Edits to a minibinder against a Microvirga CopM family metallochaperone

The target was a CopM family metallochaperone from Microvirga, or possibly one domain of it.

Target sequence: MKTSILAVALIALAGPALAQAHSQTPSASPQSQGQMPMGQMMRGGGMMQGHGTQAAPAQAGSQSEATKAYAAAMDKMHAPMAQGIQDANADVAFVKGMIPHHQGAIDMAKVALQYGKDEQTKKWATDVIREQEREIGEMRAWLKAKGAE

Starting binder, 89 residues: MSKKEKMLKELKMMYDYVKKEHEEFKDPNLEEFKEDVMDDLKEFYDFVKENDGFSDEQFEYLEVVHDGLKDTFANLAKVIKIAKKKKNQ

Modelled complex:
């Protein structure tokens, strides 16, 4: 059963005190959030900084239009994530960091739909967009209910 | 136009768009996404239309939900356009 928009709308009707009922973090045990800074992981994620060979041979694959678009999507998420995790409340920091993380994943999925040809990757990319947009909406409603936006 | 009336109008416009695309353009990878967005838009539209007396604070929560649906709609519309261009190649 998909997460119902009515569940989010019931939060609006009931006010802030009931908003937490739809959180996927019911316990106070925080998930480990990016054990390494995202900026440091960018180098380990297959992106190479300082490379001037954008027209590298096709067999390398790293200079395709898709590769450039993926890199741009990854680059856009770093500053908002770094800012979001600064919140002293660990639950709020998780949510504020995960919203831009989800936005980056959605952007990458759109790149996959634009440049990809495989039916299975199109299915996964479409699912990422659908599922993570809904989750972003829930996270934003949760932040508003907490007075933490 | 009141804020409620504007919200309902925008929800209906988005719904009508997706419904038309659902009827006129089939793509195996998009049908579930179109259906989910139509269901969410209709469900939220009906909720907002059938209830009155929202406080200003309650309406602010409705606006958060509405903004999320607009973002979801914008992404769906974009991926439909991508899929249409690829079928015409």
């Amino acid at each position: 059963m998909k997460t119902s928009i009515l569940a989010v709308a019931l939060i609006a009707l009931a006010g802030p005190a009931l908003a937490q009922a739809h959180s996927q973090t019911p316990s106070a045990s925080p998930q480990s959030q990016g054990q390494m800074p995202m900026g440091q992981m960018m180098r380990g994620g297959g992106m190479m900084q300082g490379h001037g060979t954008q027209a590298a041979p096709a067999q390398a694959g790293s200079q395709s239009e898709a590769t450039k678009a993926y890199a741009a999507a990854m680059d856009k998420m770093h500053a908002p994530m770094a800012q979001g995790i600064q919140d002293a409340n660990a639950d709020v920091a998780f949510v504020k960091g995960m919203i831009p993380h989800h936005q980056g994943a959605i952007d990458m999925a759109k790149v996959a739909l634009q440049y990809g040809k495989d039916e299975q990757t199109k299915k996964w990319a479409t699912d990422v967009i659908r599922e993570q947009e809904r989750e972003i909406g829930e996270m934003r409603a949760w932040l508003k209910a907490k007075g933490a936006e | 136009m009141s804020k409620k009336e504007k919200m309902l109008k925008e929800l209906k416009m988005m719904y009508d768009y997706v419904k038309k695309e659902h009827e006129e353009f089939k793509d195996p990878n998009l049908e579930e996404f179109k259906e989910d967005v139509m269901d969410d838009l209709k469900e939220f539209y009906d909720f907002v239309k059938e209830n009155d007396g929202f406080s200003d604070e309650q309406f602010e929560y409705l606006e958060v939900v509405h903004d999320g649906l607009k973002d979801t709609f914008a992404n769906l519309a974009k991926v439909i356009k991508i899929a249409k261009k690829k079928k015409n190649q």

All structures and outcomes here were predicted by computation, and none was measured.

The first mutant was E60V. In the binder's third helix, E60 formed a salt bridge with target K144. Predicted binding was reduced, and the starting design remained the baseline. The mutant could not be placed on the target reliably. Valine has no charge to offer a lysine, so losing the ion pair was a likely cause.

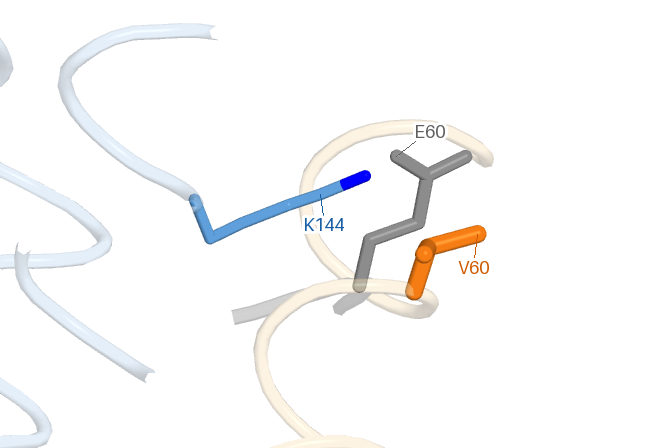
E60V beside target K144, with the old side chain gray, the new one orange and target residues blue. These views use one predicted model apiece and draw its polar contacts as dashes; the text follows the consensus of the predictions, so the two can differ.

Y61R replaced the neighbouring tyrosine, which lay against target A12, P16, K144 and A145. The edit was predicted to be tolerated, and the baseline stayed. Arginine packed against target A12, L13 and K144 and hydrogen-bonded to the backbone of A14, while binder N75 lost its packing with target K110. The long arginine stem may have stood in for the ring.

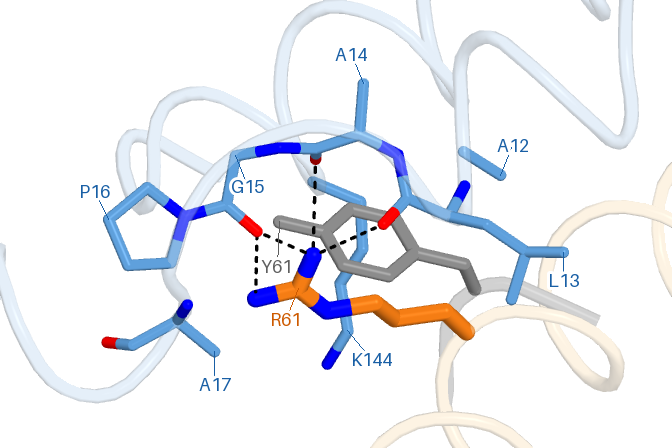
Y61R among target A12, L13, A14, P16 and K144.

E43L, V65L and I82S came together. Binder E43, in the second helix, hydrogen-bonded to target S4 and touched I5 and L6. In the third helix, V65 met target I5 and V8, and I82 met target Q114. The mutant was inferior by the score and was dropped. No dependable pose emerged. Leucine cannot make the glutamate's hydrogen bond and serine offers less packing surface than isoleucine, but no single edit could be blamed.

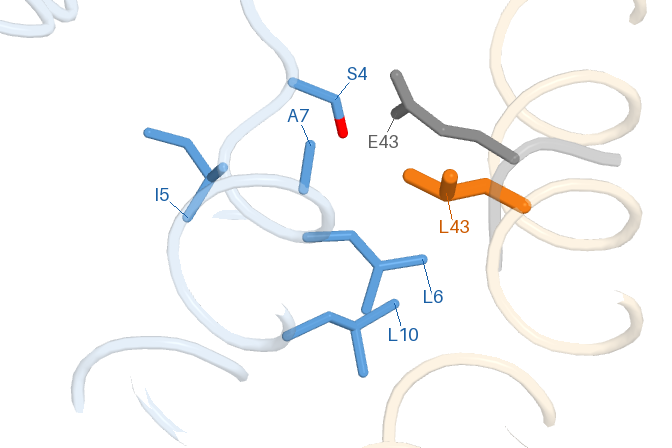
E43L with target S4, I5, L6, A7 and L10.

K78E reversed the charge of a third-helix lysine that only grazed target K110. Predicted binding improved, and this mutant became the baseline. E78 packed against that lysine and formed a salt bridge with it. The gain probably came from turning a pairing of like charges into an attractive one.

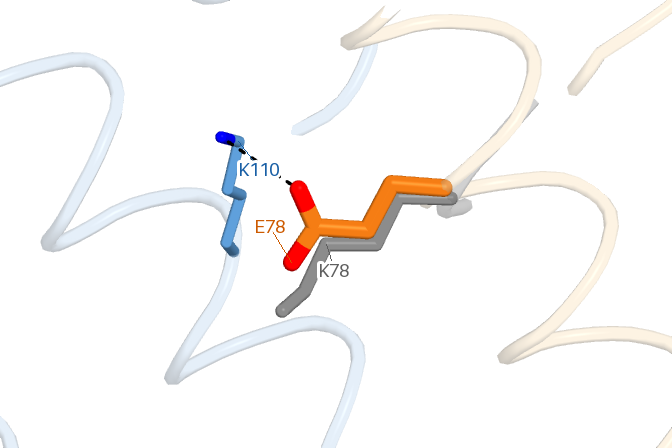
K78E next to target K110.

V79L enlarged the next binder residue, which rested on target L113. This was predicted to be damaging and was not kept. Leucine reached both L113 and I129 on the target, and binder N75 gained packing with target E133. The added contacts did not explain the decline.

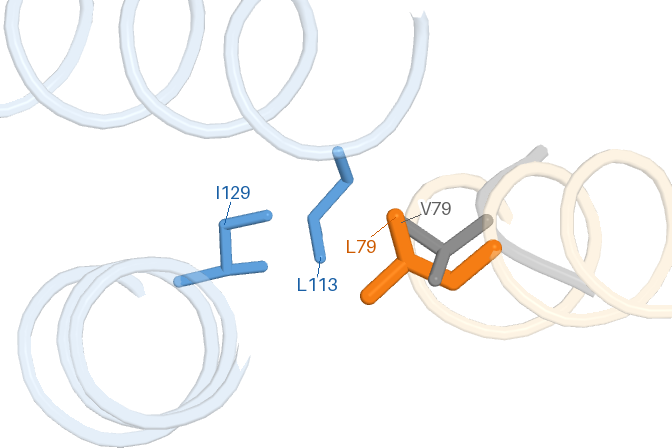
V79L with target L113 and I129.

The next mutant combined L30G, Q58M and L69G. Binder L30 brushed target T126, Q58 lay on target L13, and L69 lay on target I5. Predicted binding was greatly reduced, so the baseline held. The mutant's position on the target was uncertain. Glycines in the second and third helices removed hydrophobic side chains and may have loosened the fold, although the three effects were not separated.

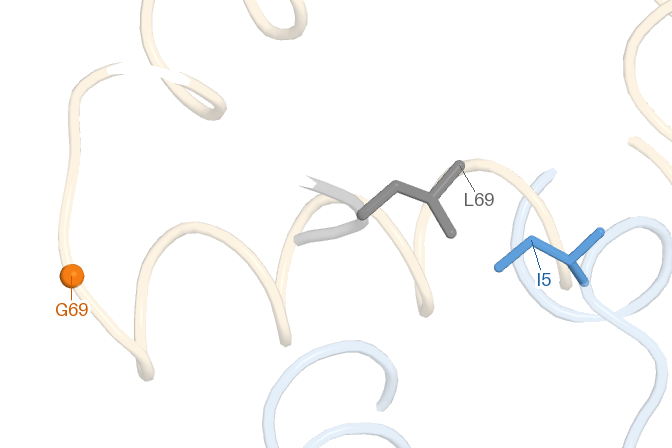
L69G near target I5, with the mutant overlaid on the baseline pose.

N75S shortened a third-helix residue that hydrogen-bonded to target K110 and E133 and packed against K110. By the score it was far superior, and it was carried into the baseline. Serine kept both hydrogen-bond partners and packed against E133 instead. A small hydroxyl, able to donate and accept, may have fitted between these opposite charges more easily than the amide.

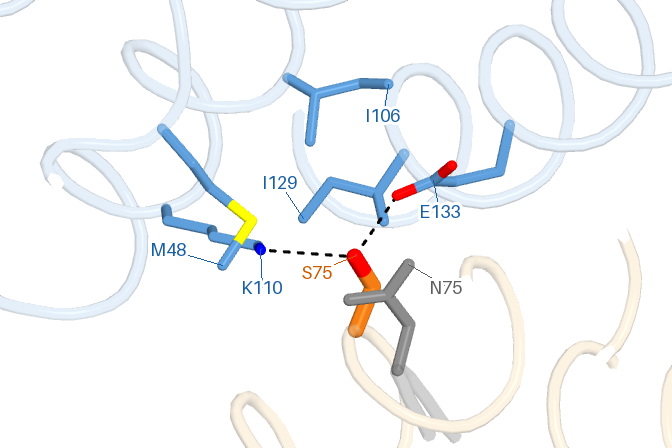
N75S among target I106, K110, I129 and E133.

E32Q, F33L and F47Y all fell in the second helix. Binder E32 packed and formed a salt bridge with target R130, F33 covered target T126, I129 and R130, and F47 met target L6, L10 and L13. The set was predicted to be severely damaging and was discarded. Q32 had no persistent contact, L33 kept only R130, and Y47 touched target L6, L13 and L18. Binder V79 gained packing with target K110, while S75 lost its packing with target E133. The thinner contact around R130 was a plausible cause, but this mutant alone could not show which edit mattered.

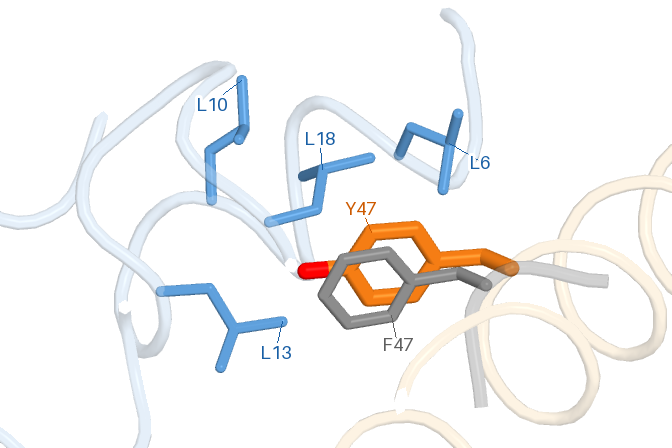
F47Y with target L6, L10, L13 and L18.

K34Y, F44L and K86Q followed. In the binder's second helix, K34 had no lasting target contact and F44 packed against target I5. Late in the third helix, K86 hydrogen-bonded to the target backbone at L113, Q114 and G116 and packed against Q114, but sat near the like charge of target K122. The mutant was superior by the score, and all three edits entered the baseline. Y34 still made no lasting contact, and L44 only skimmed target L6. Q86 kept the bond to the L113 backbone and added one to K122. The pose shifted, bringing binder N29 onto target K123, E43 onto target S4 and E32 near target D127, while binder V65 eased away from target I5 and A9. Relieving repulsion at K122 may have helped, though no edit was tested alone.

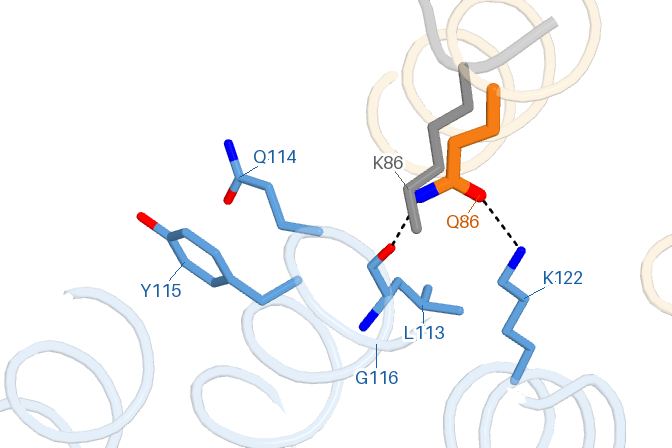
K86Q with target L113, Q114, G116 and K122.

E78R changed the binder glutamate that was paired with target K110. Predicted binding was reduced, and E78 was retained. Arginine found no stable contact with the target. Both positive residues tried here fared worse than glutamate, which suggested that charge pairing was what counted.

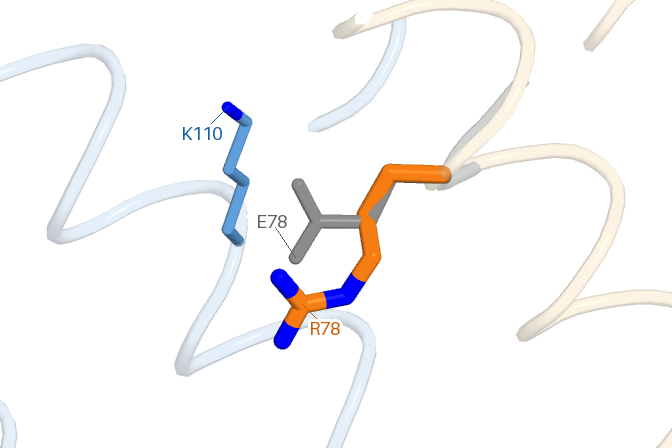
E78R next to target K110.

V65I added a carbon to a third-helix residue now only in faint contact with target I5, L6 and A141. Predicted binding was essentially unchanged, and the edit was not adopted. Isoleucine packed against L6, but this small hydrophobic addition apparently counted for little.

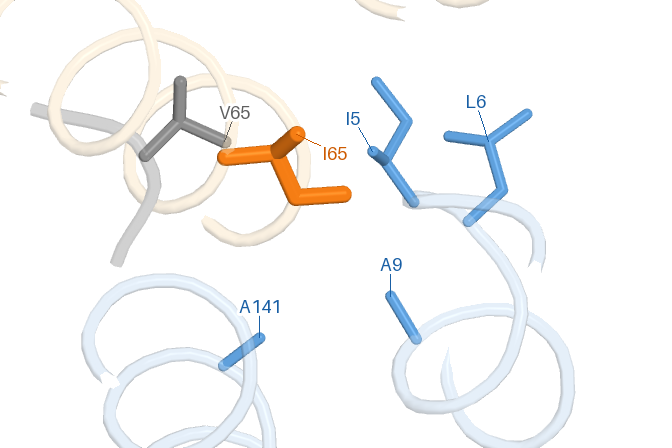
V65I among target I5, L6, A9 and A141.

A74S altered a third-helix alanine with no regular target contact. The edit was predicted to be tolerated, leaving the baseline in place. Serine made no regular contact either, so its hydroxyl presumably had nothing on the target to engage.

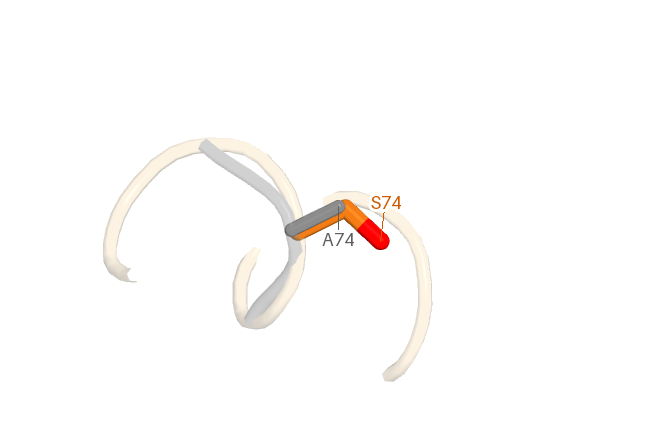
A74S, with no target residue near enough to be drawn.

K49E, V65I and D71N were then combined. Binder K49, in the second helix, had no sustained target contact, V65 grazed target I5, L6 and A141, and D71 grazed target E133. The mutant was about level with the baseline by the score and did not replace it. E49 stayed out of contact, I65 packed against I5 and L6, and N71 lightly touched target E133 and R140. Binder L62 also reached target L13. These positions seemed too peripheral for the edits to matter much.

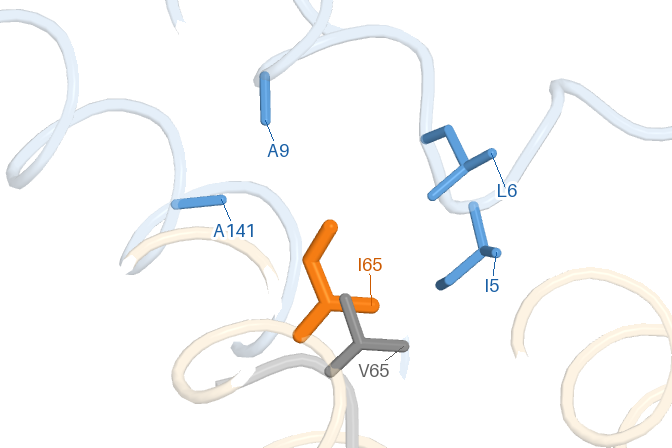
V65I in the triple mutant, with target I5, L6, A9 and A141.

E32M removed the charge from a binder residue that packed and formed a salt bridge with target R130, yet lay close to the acidic target D127. Predicted binding was about the same, and the baseline kept E32. Methionine still packed against R130, and binder V65 regained packing with target I5. Losing an attraction and a repulsion together may have roughly cancelled out.

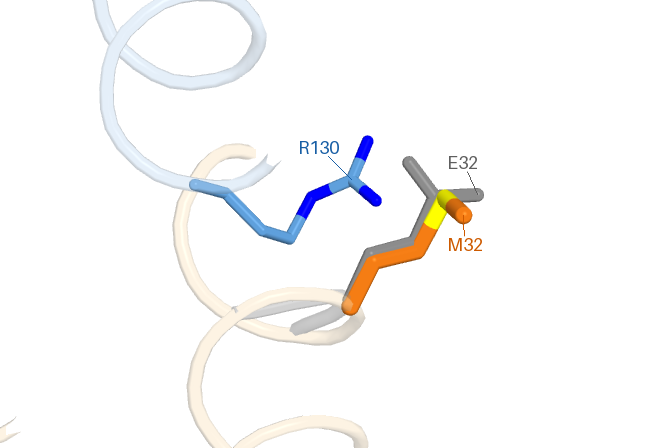
E32M beside target R130, with the baseline binder overlaid on the mutant pose.

F33L was next made alone, replacing the binder ring that lay across target I129 and R130. It was far inferior by the score and was set aside. Leucine held only R130. Binder N29 traded its packing on target K123 for hydrogen bonds to target E119 and T126, V65 picked up target I5, and Q86 lost its bond to target K122. The broad ring was probably needed to span I129 and the stem of R130, and its loss may also have accounted for much of the drop with E32Q, F33L and F47Y.

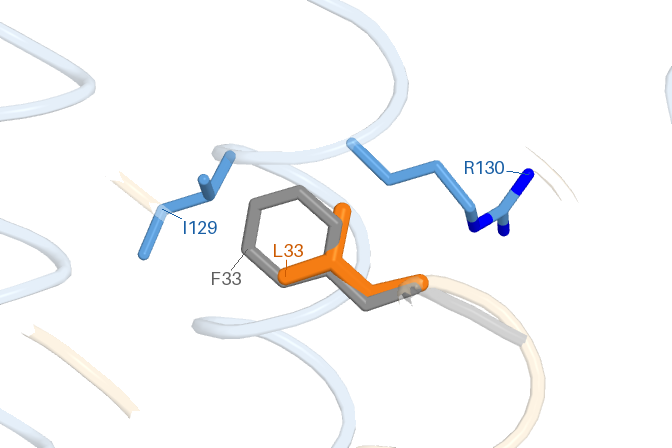
F33L with target I129 and R130, with the baseline binder overlaid on the mutant pose.

Another mutant joined F33L, S75R and V79M. Binder F33 covered target I129 and R130, S75 hydrogen-bonded to target K110 and E133, and V79 touched target L113 and I129. Predicted binding fell sharply, and the baseline stood. No trustworthy pose was obtained. Arginine may have been too bulky and too positive beside K110, but F33L was already costly alone, so the other edits could not be judged.

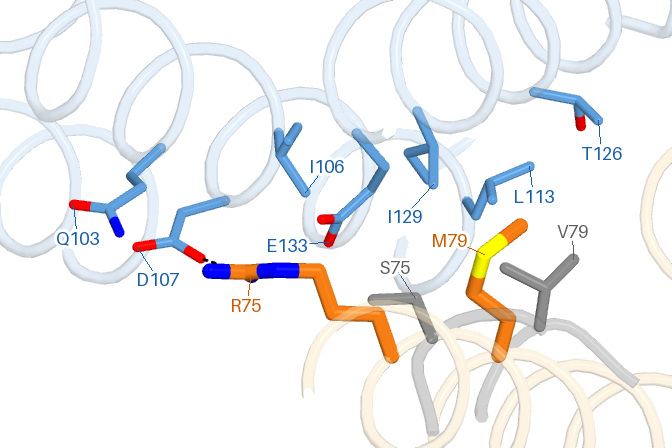
S75R and V79M among target I106, D107, L113, T126, I129 and E133.

The best design carried K34Y, F44L, N75S, K78E and K86Q. It was far superior to the start by the score, and its interface was predicted with confidence.

Final binder: MSKKEKMLKELKMMYDYVKKEHEEFKDPNLEEFYEDVMDDLKELYDFVKENDGFSDEQFEYLEVVHDGLKDTFASLAEVIKIAKKQKNQ

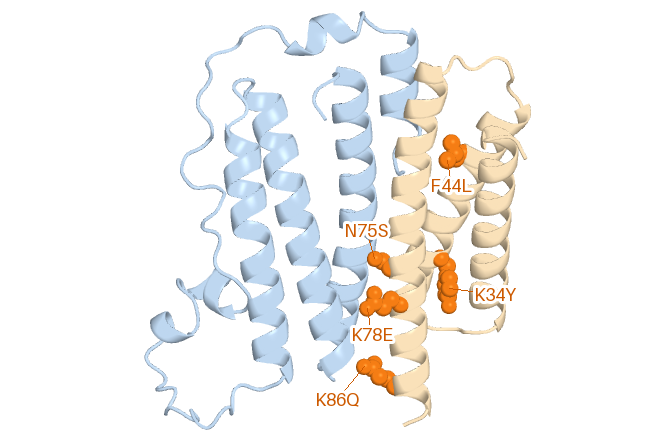
The final complex, with the target pale blue, the binder pale orange and the side chains that differ from the start as orange spheres.

For this target, the predictions favored phenylalanine at binder position 33 over target I129 and R130, a small polar serine at 75 between target K110 and E133, and glutamates at 78 and 60 facing target K110 and K144. Valine was preferred to leucine at 79, by target L113. A neutral glutamine at 86 appeared to suit target K122, though it was tested only alongside other edits. The modelled interface also paired binder D36, D39 and D40 with a basic patch formed by target K2, R130 and R134, and placed binder E43, F47 and L69 along target S4 to L6, but their individual worth was not established. Binder positions 32, 61, 65 and 74 accepted the single edits tried. The predictions argued against leucine at 33, a positive charge at 78, valine at 60 and, less certainly, glycines in the helices, and extra contacts alone did not ensure better predicted binding.